The starting design is a nanobody that sits against a mostly helical patch of its target, a CopY family transcriptional repressor from Flavobacteriia. All structures and binding effects described here are computed, and none is measured.

Target sequence: MERLTPAEEKVMLRLWKLEKSTVKEIVDLYPNPKPAYNTVSTIVRILERKKFIKHKPMGRGYIYLPKISRDQYRDYLADYILKDYFDGSRNEIVSFYNSTASLSEIL

Starting nanobody: EVKLVESGGGLVQPGGSLRLSCAASGSISSIYAMGWYRQTPGKQRDLVADILSDGNTSYGDSVKGRFTISRDNTKNTVYLQMNSLKPEDTAVYYCYGLDENAQLYWGQGTQVTVSS

Co-folded model of the target and the binder:
């Protein structure tokens, strides 16, 4: 599985929330100022090429769906963090969370 | 700021070839997708081809097998080899670049005319 760019991740997070959508509906979930339609549509096409997104015809256009679920990508990120930042040690990652405040304070 | 400069357009007879290039300059550190769209008057821009920083390529259906996109990773330059050109390929060709922060960059466009 490939790591998402920040731009790709922002699109995927919105598509995962919508479960299925048009590009316009994805744009509508962005805070103001919203990205241009063509920017989001280009990222969606790239994500489809990377097999994170699939499409189905709907009327004159397309409806887009995740091909990789949020849970699948979450599991990938968790393994990446465990391997690269905790030396593969489950004990260290559990100790980190037990010794620190909530994730919101970390971030 | 990123600037895209296209070159290589022109007039060519049917069956001929052209090679377009697009060089990115400026603050280019995170451009991960580059390629080409084309536009005929009164129509939306259509994807011609693009290439990701990892070398993955994509082509529009009408150019597949005739056009080849490539990237010089050291210069942030992409090339479009256009073979077996048809009158239907006549358009303004726009280079695009996409960075990791969702910024989309466009070149000024170059005219390609395929006419006998």

Residues are numbered sequentially along each chain, not by an antibody scheme. In the binder's CDR1, Y32 lies against target T5, E8 and I46 and hydrogen bonds to E8. In CDR2, D50 forms salt bridges with target R45 and R49, while L52, N56 and S58 also meet R49. Framework residues Y37 and L47 engage target R45. CDR3 spreads across target T5, A7, N38, T39, T42 and I43. Each candidate is made from, and compared with, the best design so far, called the parent sequence.

What happens when S58D in CDR2 is paired with E100I in CDR3? Computed binding goes up, and this candidate becomes the parent sequence. Serine only rested against target R49, whereas aspartate keeps that contact and forms salt bridges with both R45 and R49. Isoleucine, like the glutamate before it, touches target T5 and makes a backbone hydrogen bond with A7. The added charge pairing is a plausible cause, but neither change is tested alone.

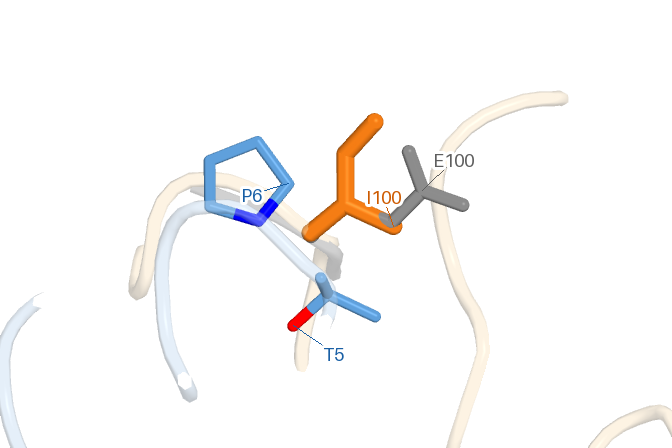
E100I beside target T5 and P6, with the old side chain gray, the new one orange and target residues blue. Throughout, dashed lines are the polar contacts of just the one model drawn; a bond that most other predictions lack is treated as absent in the text.

How does L98Y in CDR3 fare? Computed binding goes down, so leucine stays. Tyrosine keeps leucine's contact with target I43, reaches I46 and hydrogen bonds to E8. However, binder Y32 loses its hold on target T5 and E8. The larger ring may displace its neighbor, at a cost that new contacts here and elsewhere do not repay.

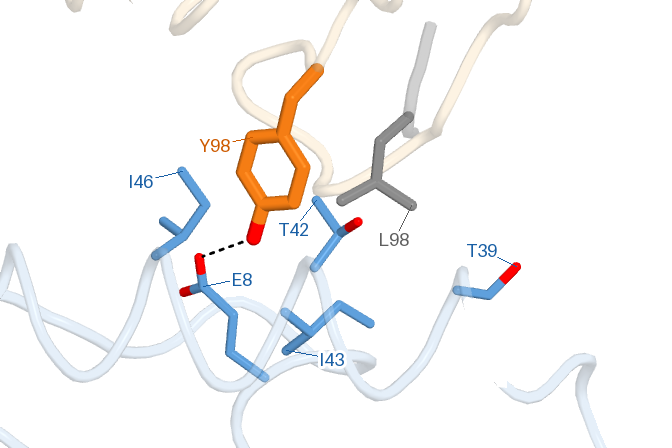
L98Y among target E8, T39, T42, I43 and I46.

What about L98P together with I100L, both in CDR3? Computed binding goes down sharply, and the pair is dropped. In the parent sequence these positions contact target I43, T5 and A7, but the candidate has no reliable predicted placement. Proline restricts the backbone and could reshape the loop, though the two effects cannot be separated.

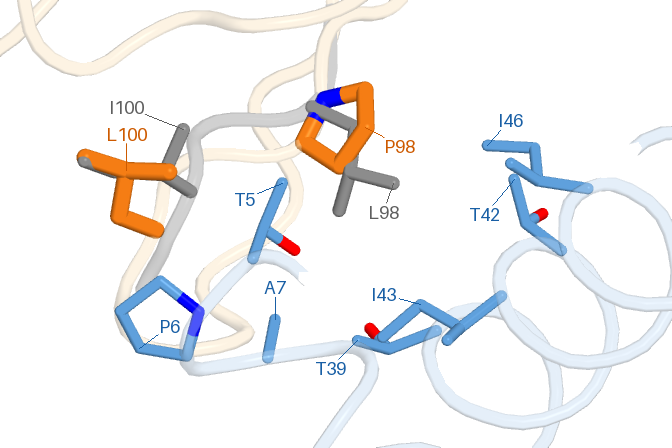
L98P and I100L with target T5, P6, A7, T39, T42, I43 and I46.

Where do T57F in CDR2 and L98A in CDR3 take the design? Computed binding goes far down, and neither is kept. Binder T57 only grazed target R49, while L98 lay against I43. The new contacts are too uncertain to read. Alanine may leave a hydrophobic gap, or phenylalanine may be hard to accommodate.

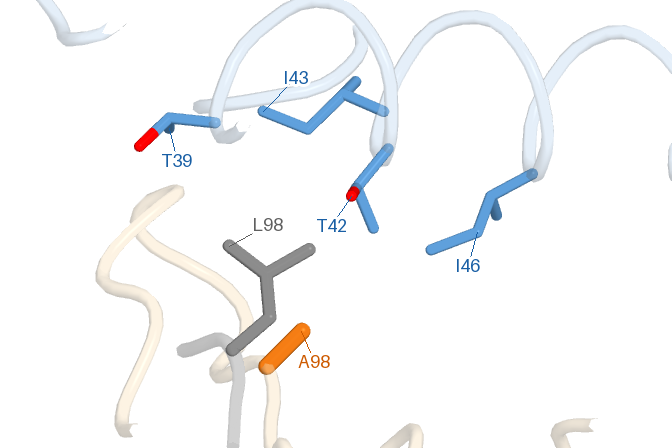
L98A facing target T39, T42, I43 and I46.

What follows from T57D in CDR2 with L104I in CDR3? Computed binding goes down steeply, leaving the parent sequence in place. Binder L104 rested on target N38 and T39, and the candidate cannot be positioned with confidence. An aspartate near target R49 looks attractive, but that does not ensure a salt bridge, and isoleucine's branching near the backbone may fit poorly. Either could be responsible.

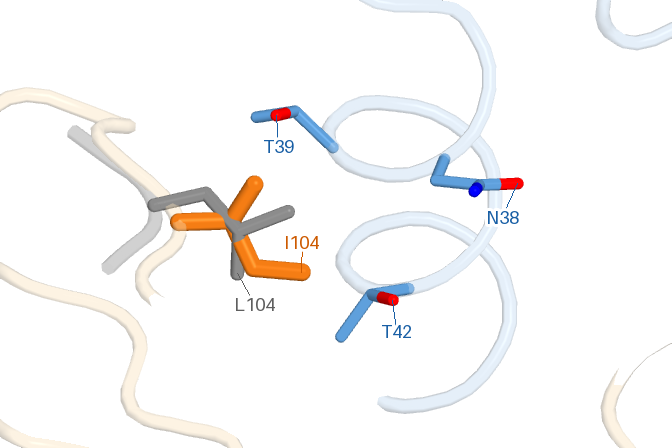
L104I next to target N38, T39 and T42.

How does the design respond to Y32L in CDR1 and D50S in CDR2? Computed binding goes down by a wide margin, and both are discarded. No dependable pose emerges, but leucine lacks the hydroxyl that bonded to target E8, and serine lacks the charge that paired with R45 and R49. One or both losses probably matter.

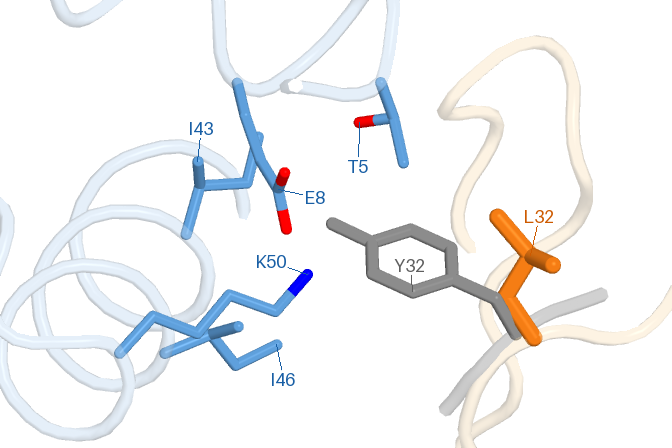
Y32L laid onto the parent's pose, with target T5, E8, I43, I46 and K50.

What does L52Q in CDR2 do on its own? It sends computed binding far down and is not retained. Leucine nestled against target I46 and R49, whose long side chain offers nonpolar surface as well as charge. The new arrangement is uncertain, but a polar amide is likely a poor match for this spot.

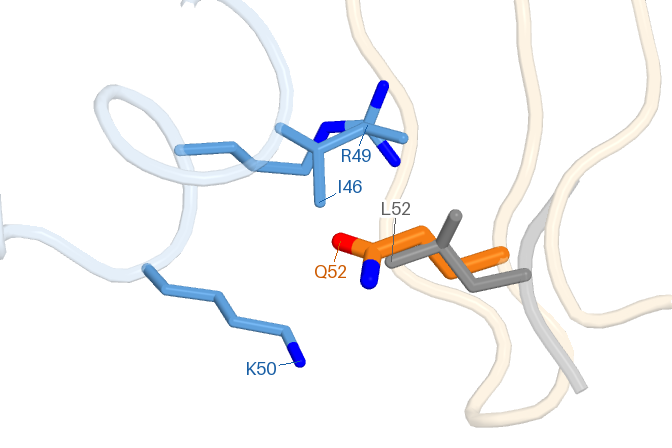
L52Q near target I46, R49 and K50.

And if D58F in CDR2 accompanies Y96K in CDR3? Computed binding goes down heavily, so the parent sequence stands. Binder D58 paired with both target arginines, and Y96 touched T42 and hydrogen bonded to R45. No trustworthy pose is available, but removing an acid and adding a positive charge beside these arginines is plausibly unfavorable.

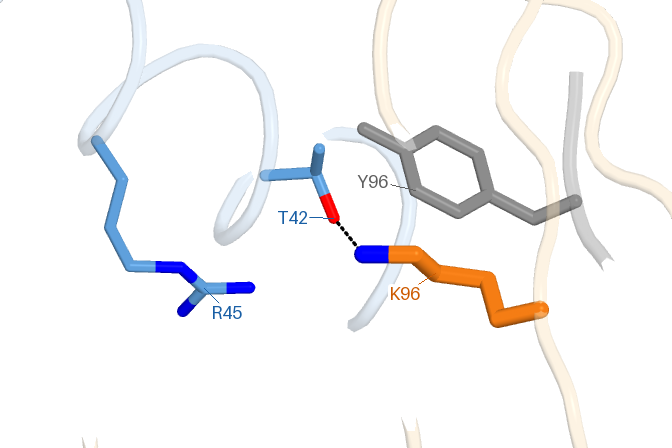
Y96K alongside target T42 and R45.

What is the effect of I100Y in CDR3? Computed binding goes down, and isoleucine remains. Tyrosine still touches target T5, but the backbone hydrogen bond to A7 disappears. Binder N56 also loses its backbone bond to target R49, and binder L98 its contact with I43. The bulky ring seems to nudge the wider interface out of position.

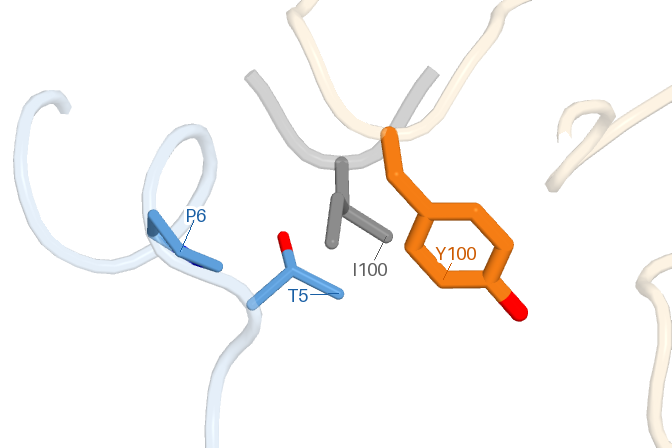
I100Y beside target T5 and P6.

How do D50G in CDR2 and L98T in CDR3 work out together? Computed binding goes down a long way, and neither carries forward. The prediction leaves the pose unresolved. Glycine cannot replace the salt bridges to target R45 and R49, and threonine offers I43 less nonpolar surface than leucine, so both are suspects.

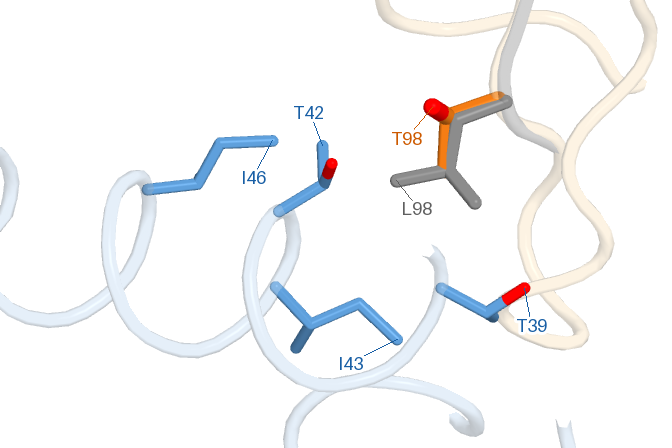
L98T placed on the parent's pose, with target T39, T42, I43 and I46.

What comes of L52W in CDR2? Computed binding goes down sharply, and leucine is retained. Tryptophan is hydrophobic but may be too large for leucine's place against target I46 and R49, although there is no reliable pose to confirm this. Taken with L52Q, the result suggests that both size and nonpolar character count here.

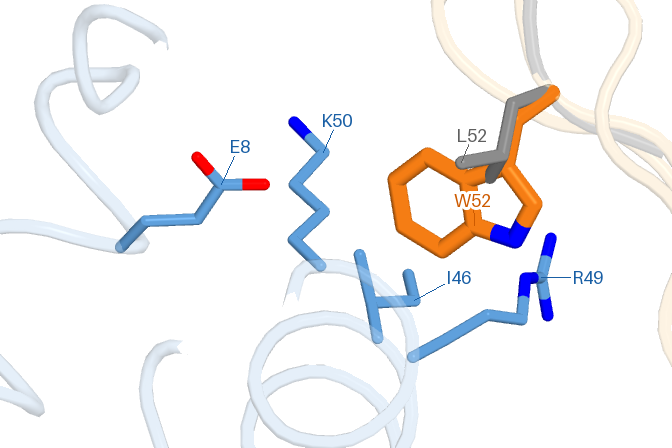
L52W overlaid on the parent's pose, with target E8, I46, R49 and K50.

Which way does L104M in CDR3 move things? Computed binding goes up, and the change joins the parent sequence. Leucine lay against target N38 and T39, whereas methionine lies against T39 and T42. Its flexible, unbranched side chain probably settles more comfortably along this helix while staying nonpolar.

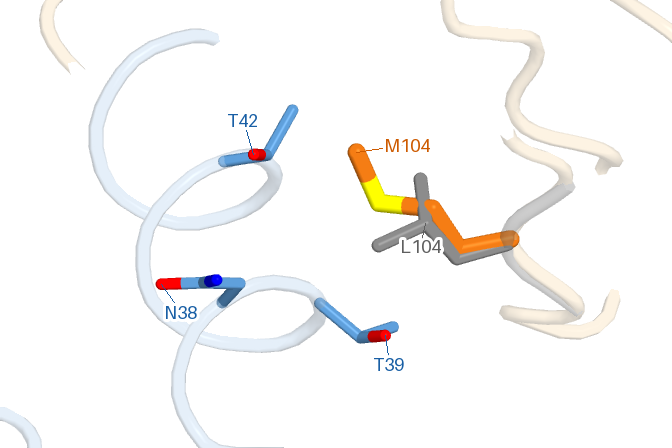
L104M with target N38, T39 and T42.

What happens with A102G, in the same loop? Computed binding goes up, making this the new parent sequence. Alanine rested on target A7, while glycine only brushes A7 and T39, and binder D58 loses its salt bridge to target R49. These contacts do not explain the gain. Glycine's backbone freedom might let the loop relax.

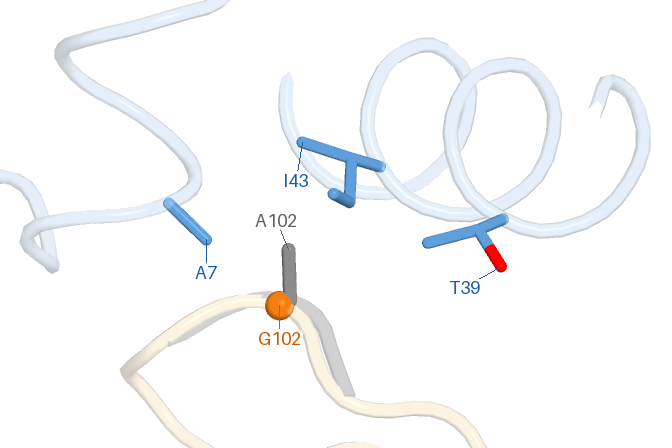
A102G near target A7, T39 and I43.

How does Y32Q in CDR1 with T57S in CDR2 compare? Computed binding stays about level, and the parent sequence is kept. Glutamine gives up the ring's packing against target T5, E8 and I46, but hydrogen bonds to both T5 and E8, which may compensate. Serine, like threonine, hardly reaches target R49.

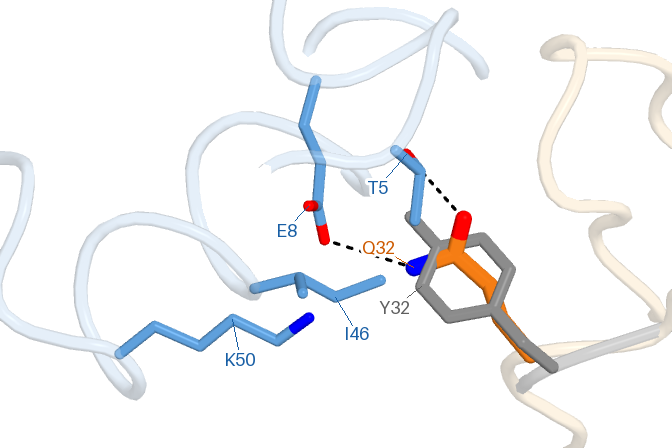
Y32Q among target T5, E8, I46 and K50.

What does M104N bring to CDR3? Computed binding goes down steeply, so methionine stays. Its packing against target T39 and T42 gives way to faint contact with N38 and T39. Binder D58 regains its salt bridge to target R49, while N56 loses its backbone bond to that residue. Asparagine appears too short and polar to cover this surface.

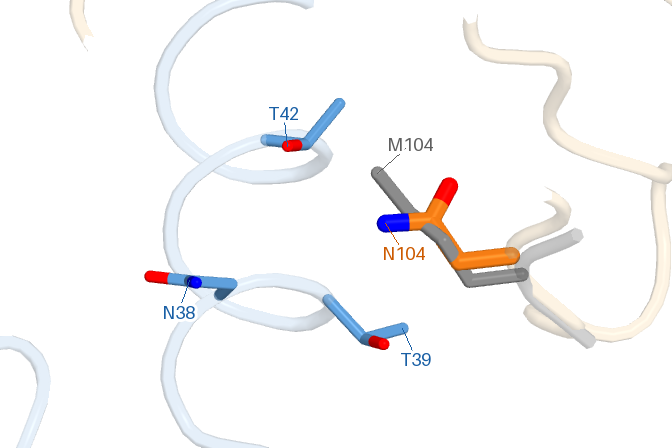
M104N facing target N38, T39 and T42.

Where does T57A in CDR2 leave the design? Computed binding is essentially unchanged, and the change is not adopted. Threonine and alanine both just skim target R49, suggesting that this side chain contributes little to the interface.

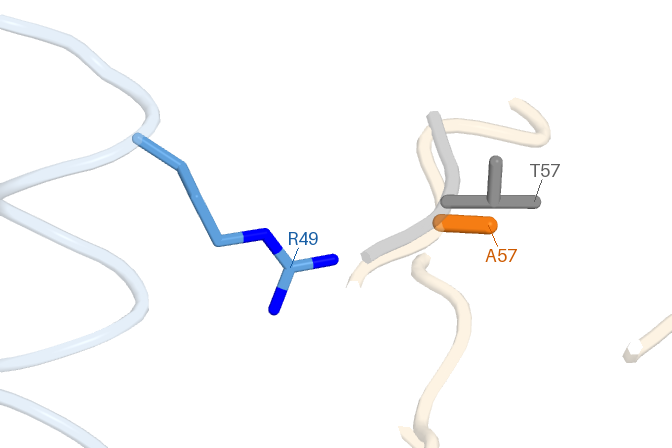
T57A beside target R49.

The best design overall carries S58D, E100I, A102G and L104M. Its computed binding is far above that of the start, and its interface is predicted with confidence.

Final nanobody: EVKLVESGGGLVQPGGSLRLSCAASGSISSIYAMGWYRQTPGKQRDLVADILSDGNTDYGDSVKGRFTISRDNTKNTVYLQMNSLKPEDTAVYYCYGLDINGQMYWGQGTQVTVSS

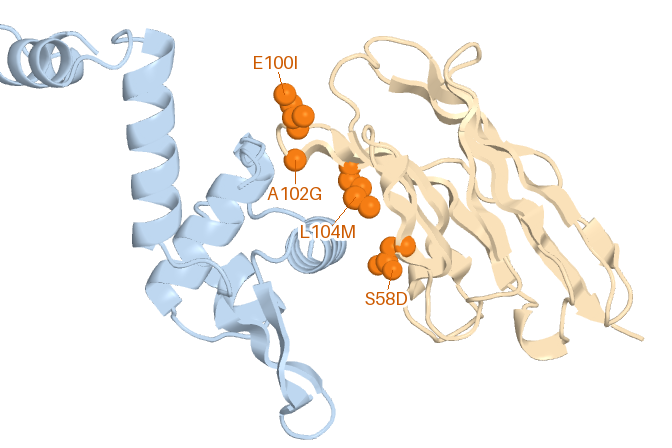
The whole final complex, with the target pale blue, the binder pale orange and side chains that differ from the start as orange spheres.

Against this target, the predictions favor acidic side chains facing R45 and R49. In the final design, binder D50 pairs with both, and D58 pairs with R45 while lying against R49. Binder Y37 and N56 add hydrogen bonds around them, and Y96 rests on target T42. Candidates that remove either acid fare much worse, though each also carries a second change.

Beside this charged patch, the predictions favor medium-sized nonpolar side chains: binder L52 on target I46 and R49, L98 on I43, and M104 on T39 and T42. Binder position 100 accepts isoleucine, which preserves the backbone bond to target A7, and position 102 does better with glycine than alanine. Position 32 appears to need a hydrogen bond donor for target E8, either tyrosine or glutamine, while position 57 tolerates small residues. The clearest things to avoid are polar amides at binder positions 52 and 104 and large aromatic rings at 52, 98 and 100, even where a ring adds contacts of its own.